Designing a minibinder against Spiroplasma citri tRNA dimethylallyltransferase

The binder covers a surface of Spiroplasma citri tRNA dimethylallyltransferase where the edge of a beta sheet lies between helices and loops rich in hydrophobic side chains. The starting design, a 63-residue minibinder, pairs its first strand with that edge and lays a helix nearby.

Target sequence: MHPNNRKRVWRALEYYLQTGILKSSNDHHRNEWYIEPYIIGLLPDKAELHQYLFDRVLRLTKQGLFAEVEAAYKYCNYDLTKQSMKIIGCSEIIRYLKGELSYEATLAAMVQANKFYAKKQITWFKHQLTNVHWYSFSYSQFDNLCQKIIVELKNSNYLKL

Starting binder sequence: MPFVVIIVVTKRKKKDGSYDRLRIFRFDGDDDEPRPTVVFVYDDDNFDVDEFRRRLREVLFRN

Co-folded model of the target and the binder:
């Protein structure tokens, strides 16, 4: 029945983040919660993200990703437009299976595909969302990040501190 | 590991004194479009610095 309450709230917040305009809803009470939020966005440190993506490709390969992609490819009658073929790195693995790439070239290409996807998502959020105070975060700088956010909130007079 | 985390701090409650709180949305899960991994909602009357730090740590270091 109401599995979409979080989606409705997210869509109203997304509208505000994209336009800067608080949006009314059909529910009388939902209109009123969007009075001037302070929005904080966190983006990962680039070097840490890239290392994570590299480690992820290696981990998934050891877990049998190539065999999984091959099976899905056959199941889809070799049709790359099918939803099950929309795995990051899938086309690179298929090129490997066809003999077009060496194993190591395939892994390198998969890492680049993951980096490109991450860059697209970050760029999408930065261009589509407005009124967001963006911070770069790092696990080694967590306490510094928290303090920086709190200080900025205090300097903006947004919190009673 | 989240690529993007969104945190919401609201300065004011709704006119009727209630809140419509946001919960963590799946970024990689249920929709065709990107969504942030985590959304917190705070107001200036109940913002607790120690709670904020604890919850943010849980999100960034999530299991």
């Amino acid at each position: 029945m109401h599995p979409n309450n979080r989606k409705r709230v997210w869509r109203a917040l997304e509208y505000y983040l994209q336009t800067g305009i608080l949006k009314s809803s059909n529910d009388h009470h939902r209109n009123e919660w969007y009075i001037e939020p302070y929005i904080i966005g966190l983006l990962p440190d680039k070097a840490e993200l890239h290392q994570y993506l590299f480690d992820r490709v290696l981990r998934l390969t050891k877990q049998g990703l190539f065999a999984e992609v091959e099976a899905a490819y056959k199941y889809c009658n070799y049709d790359l437009t099918k939803q099950s073929m929309k795995i990051i790195g899938c086309s690179e693995i298929i090129r490997y299976l066809k003999g077009e790439l060496s194993y190591e070239a395939t892994l390198a290409a998969m890492v680049q595909a993951n980096k490109f996807y991450a860059k697209k998502q970050i760029t999408w959020f930065k261009h589509q969302l407005t009124n967001v105070h963006w911070y770069s975060f790092s696990y080694s700088q967590f306490d510094n990040l928290c303090q920086k956010i709190i200080v900025e909130l205090k300097n903006s007079n947004y919190l009673k501190l | 590991m989240p690529f993007v985390v969104i945190i919401v701090v609201t300065k004011r409650k709704k006119k009727d004194g209630s809140y419509d709180r946001l919960r963590i949305f799946r970024f990689d899960g249920d929709d065709d479009e990107p969504r942030p991994t985590v959304v917190f909602v705070y107001d200036d009357d109940n913002f607790d610095v120690d709670e904020f730090r604890r919850r943010l740590r849980e999100v960034l270091f999530r299991n």

All structures and binding changes here are computed from modelled interfaces, not measured. Each mutant carries one or two swaps and is compared with the template, the best design so far. Swaps always refer to the binder.

1. Would R12Y make the binder better? Probably not; predicted binding looks unchanged. The loop arginine rests against target I35. Tyrosine keeps that contact and also reaches target V9 and W33, yet covering more surface brings no evident advantage here. The starting design remains the template.

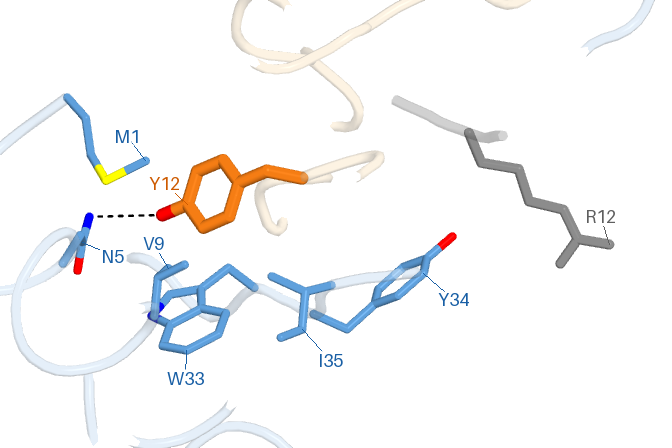
R12Y, with the old side chain in gray, the new one in orange, and target residues including V9, W33 and I35 in blue. These views use one predicted model apiece and draw its polar contacts as dashes; a bond that most other predictions lack is treated as absent in the text.

2. Up, down or flat: how does V9I affect binding? Up, in the model. Both residues hydrogen-bond from the first strand to the backbone of target Y38. Isoleucine also nestles against target Y38, L153, Y158 and L159, and its backbone bonds to Y158. The extra carbon probably fills a hydrophobic hollow that valine leaves open. V9I enters the template.

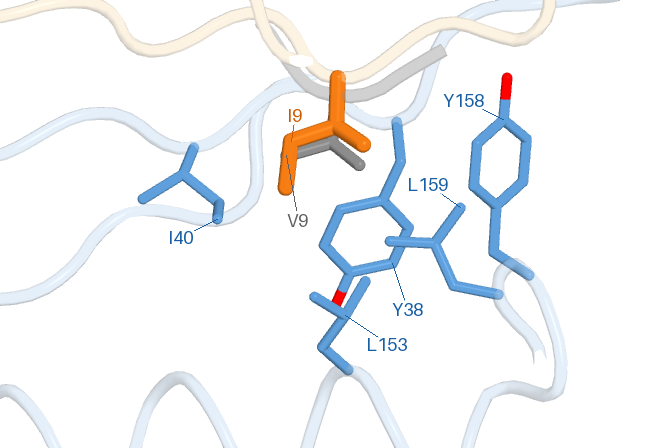
V9I beside target Y38, L153, Y158 and L159.

3. What does V4W do to the interaction with the target? It is predicted to loosen it. Valine, on the first strand, sits among target L43, F125 and W134. Tryptophan keeps the first two but trades W134 for Q121 and I122, and binder L56 and L60 lose contacts farther away. The large ring may be too bulky to let the binder seat well. The template keeps valine.

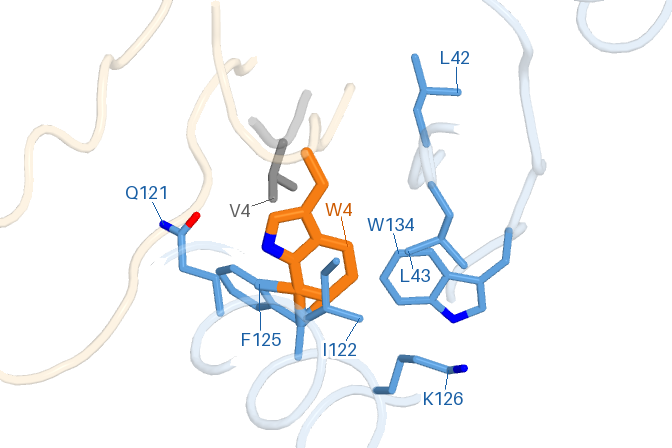
V4W among target L43, Q121, I122, F125 and W134.

4. Does G29L+V49F make the binder stick better? Yes, predicted binding improves. Loop glycine 29 has no stable partner, whereas leucine meets target V9 and F125. On the helix, position 49 moves from target I150 to K154 and L159, and the binder shifts as a whole. Added hydrophobic surface plausibly helps, though this mutant cannot divide the credit. Both swaps carry forward.

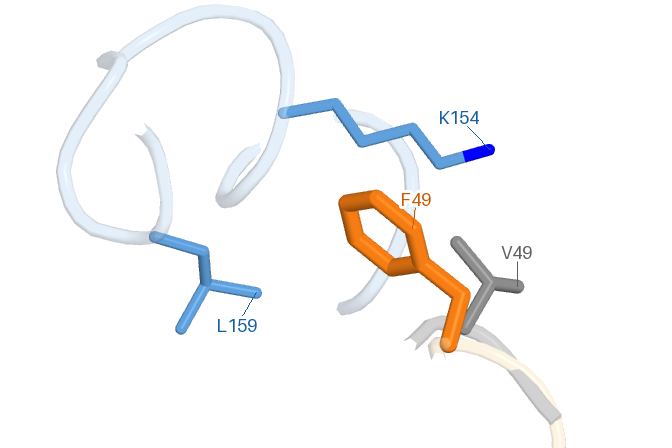
V49F beside target K154 and L159.

5. What is the expected effect of F25G? It is expected to diminish binding greatly. Neither residue makes a lasting target contact from this second-strand position, so direct contacts do not explain the drop. Glycine is a poor strand former, and losing the ring may undermine the binder's own fold. The binder repositions, its I6 leaves target L13, and the swap is dropped.

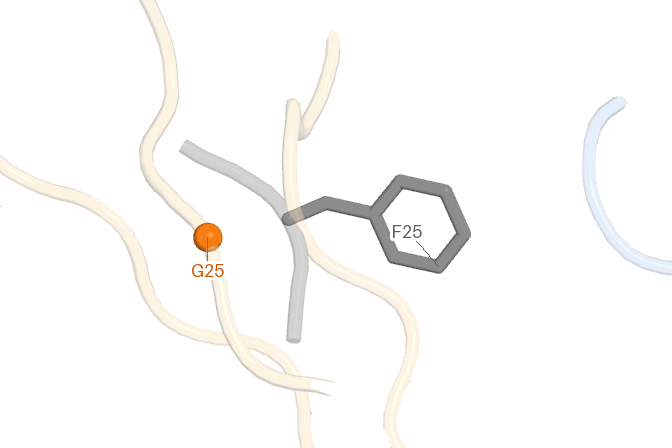
F25G, with no target residue near enough to be drawn.

6. Would L60D+F61L make the binder better? Probably not; it looks worse in the model. In the template's helix, L60 lies against target L42 and F142, and F61 against target Y139 and F142. Aspartate only grazes the two aromatic rings, and the new leucine finds no consistent partner. A charge and a smaller side chain probably suit this oily patch poorly. The template stands.

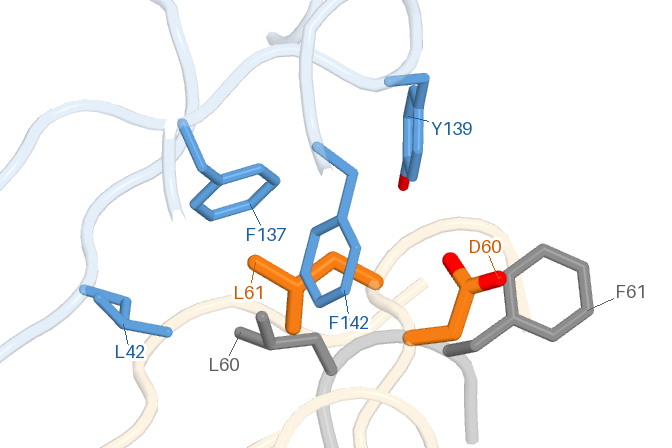
L60D+F61L near target L42, F137, Y139 and F142.

7. Does binding go up, go down or stay flat with L56A+L60I? Far down, by prediction. Position 56 exchanges glancing contact with target I149 and I150 for an equally faint one with F142. Isoleucine at 60 keeps target F142 but loses L42. Shortening one side chain and moving the other's branch point may spoil the helix's fit, and either could dominate. Neither is kept.

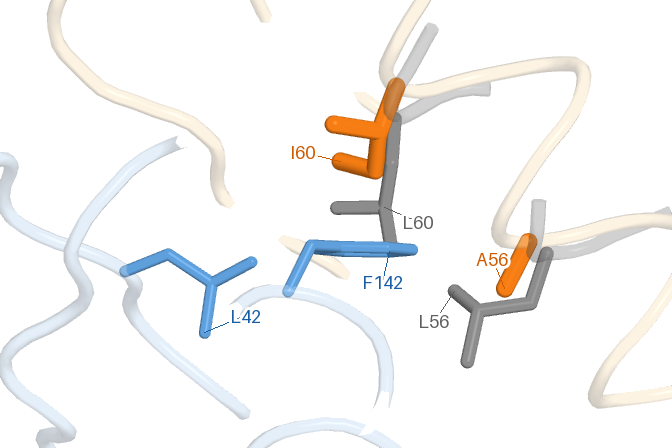
L56A+L60I with target L42 and F142.

8. What does T10M+K11G do to the interaction? It loosens the modelled interaction. Threonine touches target I35 and P37, while methionine retains only I35. Lysine hydrogen-bonds with target E36 and Y158 and leans on the latter; glycine loses those bonds and merely skims the area. A more flexible loop may anchor the end of the strand less well, although the swaps are not separated. The template is unchanged.

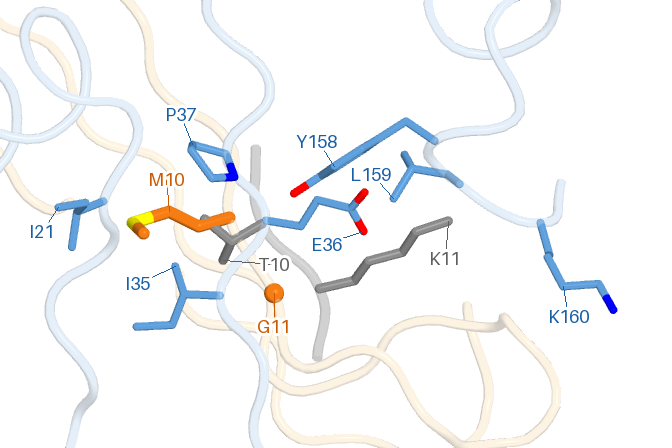
T10M+K11G alongside target I35, E36, P37 and Y158.

9. Does V5M+D45E help the binder stick to the target? No, predicted binding gets worse. Methionine preserves valine's backbone bond and side-chain contact with target L42 and adds F137. Loop position 45 has no regular partner before or after. Elsewhere, binder M1 leaves target E48 and binder I6 leaves target L13, so the local gain may cost fit overall. Both swaps are set aside.

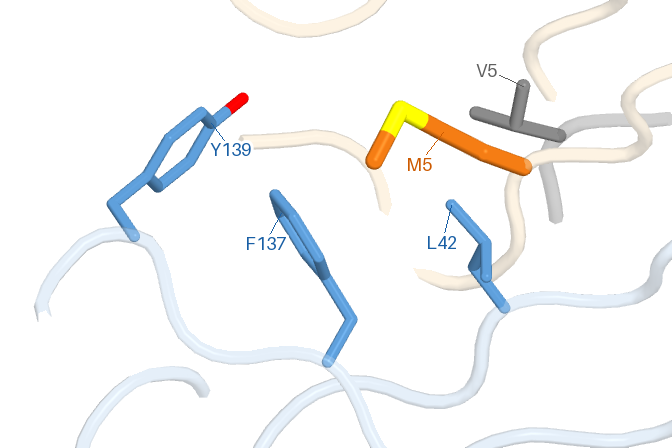
V5M next to target L42, F137 and Y139.

10. What effect should be expected from F52Y+R57V? Binding is expected to fall sharply. Helix residue F52 contacts target I150, L153 and L159, but tyrosine holds only L159, perhaps because its hydroxyl is unwelcome among nonpolar groups. Binder R57 lies on target F142 and forms a salt bridge with D143; valine meets C146 and I150 instead. Either change could be responsible, and neither carries forward.

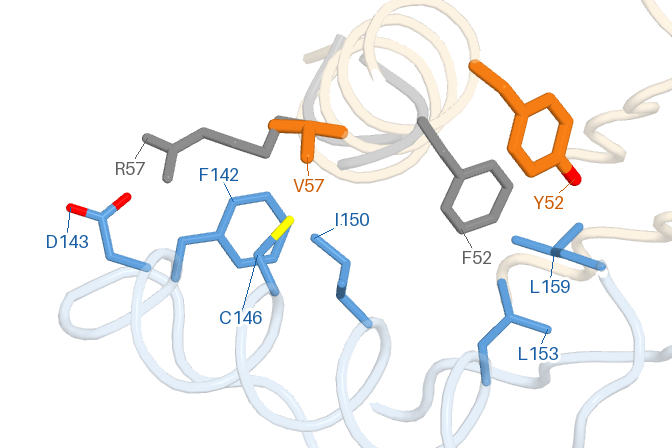
F52Y+R57V with target F142, D143, C146, I150, L153 and L159.

11. Would F27Y make the binder better? Probably, yes, according to the model. Phenylalanine, on the second strand, contacts target L13 and Y16. Tyrosine instead sits against target V9 and F125 and hydrogen-bonds to the V9 backbone, while binder R23 picks up target Y16. The hydroxyl likely pays off because it finds a polar partner while the ring stays in hydrophobic company. F27Y joins the template.

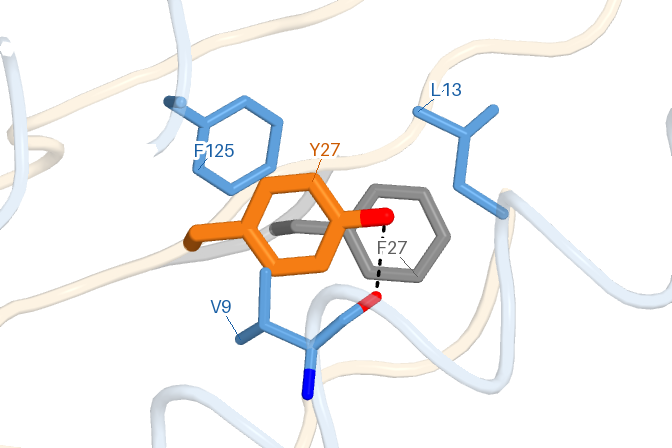
F27Y beside target V9, L13 and F125.

12. Up, down or flat: where does L56V take binding? Flat, as computed. In the current template, this helix leucine touches target L42 and F142. Valine keeps only F142, while binder F3 gains target P44 and L49 amid other small rearrangements. A somewhat smaller hydrophobic side chain appears tolerable here. The template retains leucine.

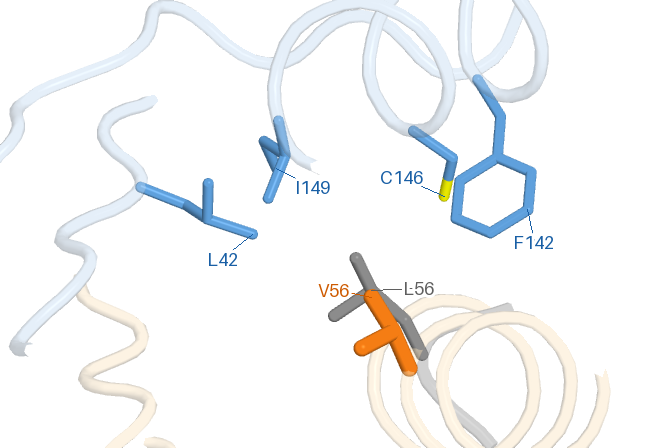
L56V near target L42, F142, C146 and I149.

13. What happens to the interaction with V4Y+I7E? It is predicted to loosen greatly. Tyrosine at 4 gives up target F125 for P44 and I122. Glutamate at 7 keeps the backbone bond to target I40 but loses isoleucine's side-chain contacts with I40 and L42. Strand pairing alone seems insufficient, whether the trouble is the bulky ring, a charge in nonpolar surroundings or both. The mutant is discarded.

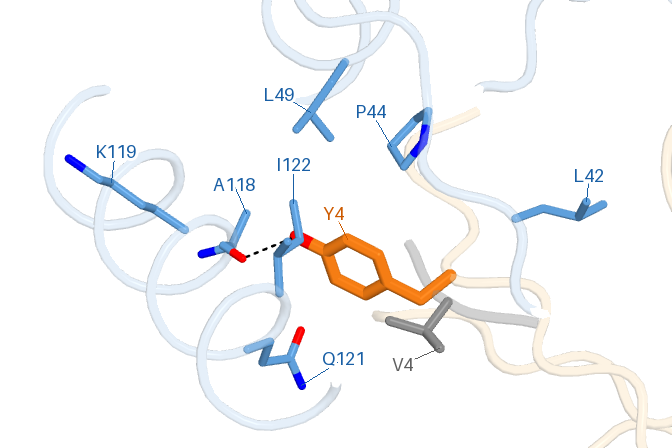
V4Y among target L42, P44, Q121 and I122.

14. Does L60M make the binder hold the target better? No, predicted binding stays roughly where it was. Methionine reproduces leucine's contacts with target L42, F137 and F142, along with the backbone hydrogen bond to Y139. A flexible hydrophobic side chain of similar size apparently does the same job. Leucine stays in the template.

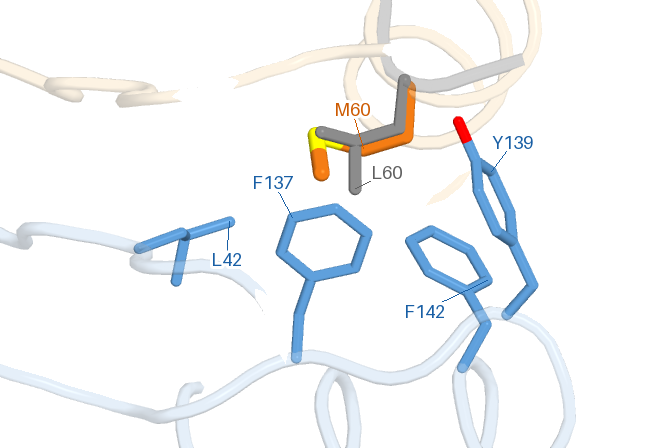
L60M with target L42, F137, Y139 and F142.

15. In short, what is R53N expected to do? It is expected to weaken binding severely. The helix arginine stretches across target C146 and I150, whereas asparagine reaches only C146. The binder shifts, and its M1 and P2 lose contacts. Arginine's long aliphatic stem may serve as packing surface, and asparagine is also less suited to a helix. The template keeps R53.

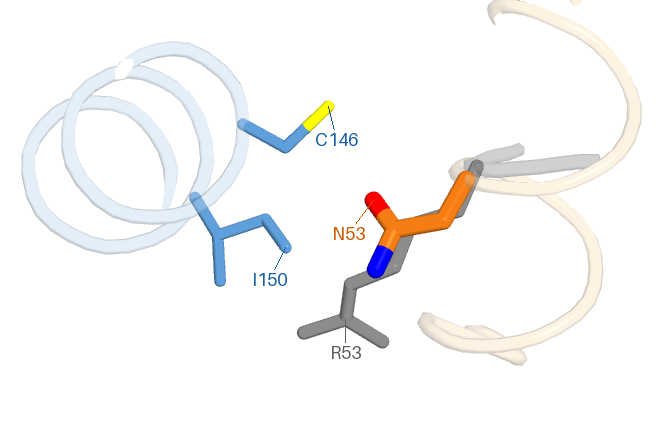
R53N beside target C146 and I150.

16. Would R12N+R57K make the binder better? Probably, yes; computed binding improves. Loop position 12 goes from brushing target S24 to brushing N31 through Y34. Lysine at 57 keeps target F142 but lacks arginine's salt bridge with D143. These local changes do not explain the gain, though new contacts from binder F3 to target P44, L49 and A118 may contribute. Both swaps enter the template.

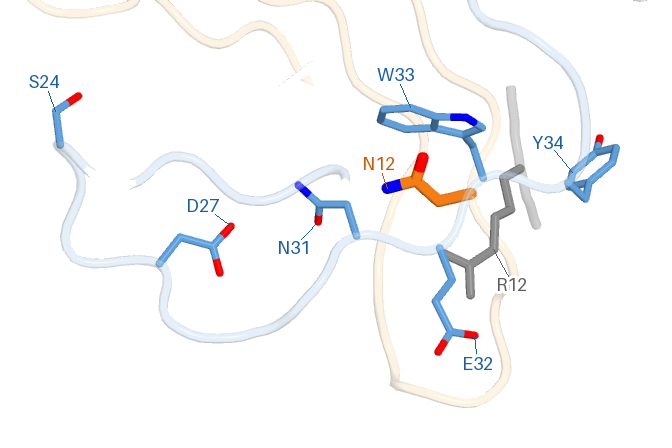
R12N near target S24, N31, E32, W33 and Y34.

17. Is binding up, down or flat with V4A? Down, by a large predicted margin. Valine rests on target F125, while alanine touches I122 instead. The binder moves, and its F3 loses target P44 and L49. Since tryptophan also fares worse here, the site seems to favor a medium-sized side chain, and valine's branching may help hold the strand in shape. Valine remains.

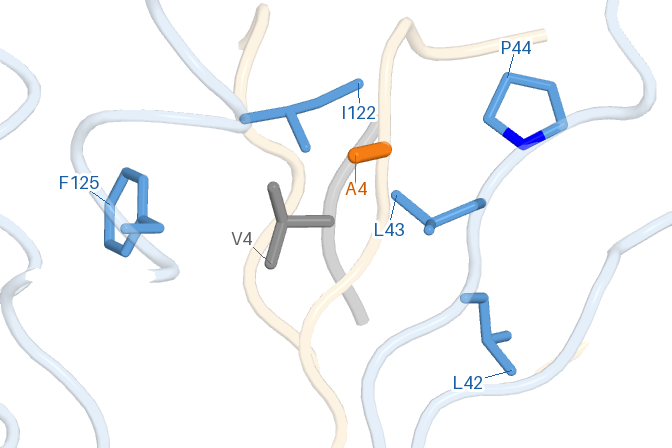
V4A among target L43, P44, I122 and F125.

18. What does L29A do to the interaction? It loosens it, in the prediction. In this template the leucine only grazes target M1, Y52 and L53, and alanine actually settles against Y52, so local contacts offer little explanation. The cost may lie elsewhere: binder F3 loses target P44, binder T10 loses target P37, and binder K11 loses its backbone bond with target Y34. Leucine is retained.

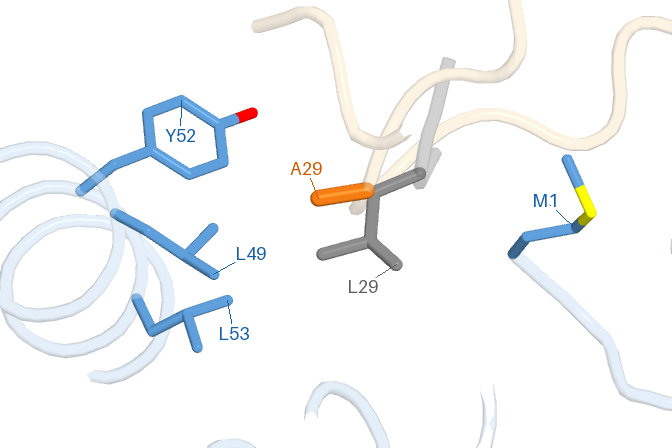
L29A with target M1, L49, Y52 and L53.

19. Does D30G+E33F make the binder stick better? No, it makes modelled binding worse. The loop aspartate hydrogen-bonds to target Y52 and forms salt bridges with R56 and R59. Glycine replaces these with a backbone bond to target Q121, and the binder shifts. Position 33 has no settled contact in either form. Lost charge pairing is a plausible cause, though D30G is not tested alone. Neither swap is kept.

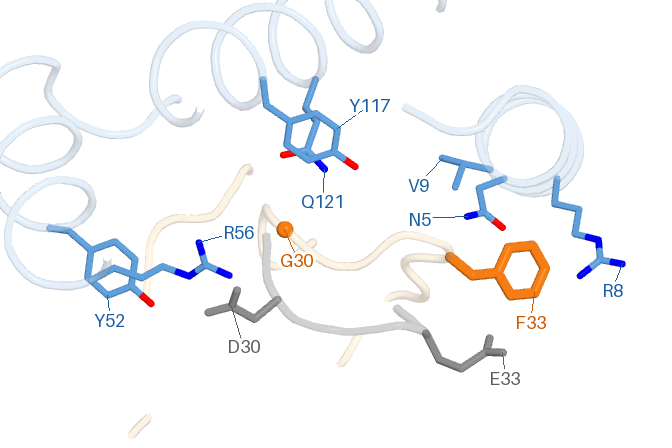
D30G+E33F with target residues including Y52, R56 and Q121.

The best design overall is mutant 16, which carries V9I+R12N+F27Y+G29L+V49F+R57K. It is predicted to bind far better than the starting design, and its interface is modelled with confidence.

Final binder sequence: MPFVVIIVITKNKKKDGSYDRLRIFRYDLDDDEPRPTVVFVYDDDNFDFDEFRRRLKEVLFRN

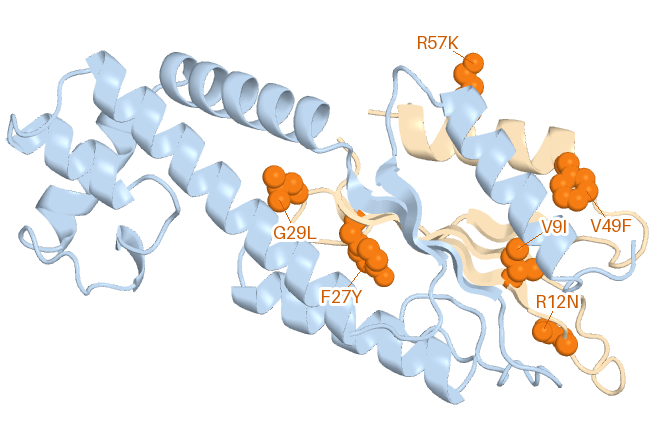
The final complex, with the target in pale blue, the binder in pale orange and the side chains that differ from the start as orange spheres.

The predictions favor a binder whose first strand pairs with target L42, I40 and Y38 through positions 5, 7 and 9 and presents branched hydrophobic side chains. Isoleucine is preferred to valine at 9, and valine at 4, against target F125, does better than either alanine or tryptophan.

On the binder's helix, they favor aromatic residues at 49, 52 and 61, leucine or valine at 56, leucine or methionine at 60, and the long arginine at 53. Together these cover the nonpolar surface around target F142, I150 and L159. Lysine serves at 57 without a salt bridge. Elsewhere in the binder, they favor phenylalanine at 25, tyrosine at 27, leucine at 29, lysine at 11 by target Y158, and aspartate at 30 facing target R56 and R59. The preferences at binder positions 5, 7, 11, 30, 49, 52, 57 and 61 rest on paired swaps and are less certain.

The predictions argue against acidic residues at the hydrophobic binder positions 7 and 60, glycine at 11, 25 or 30, shorter side chains at 29 or 53, and a large change of size in either direction at 4.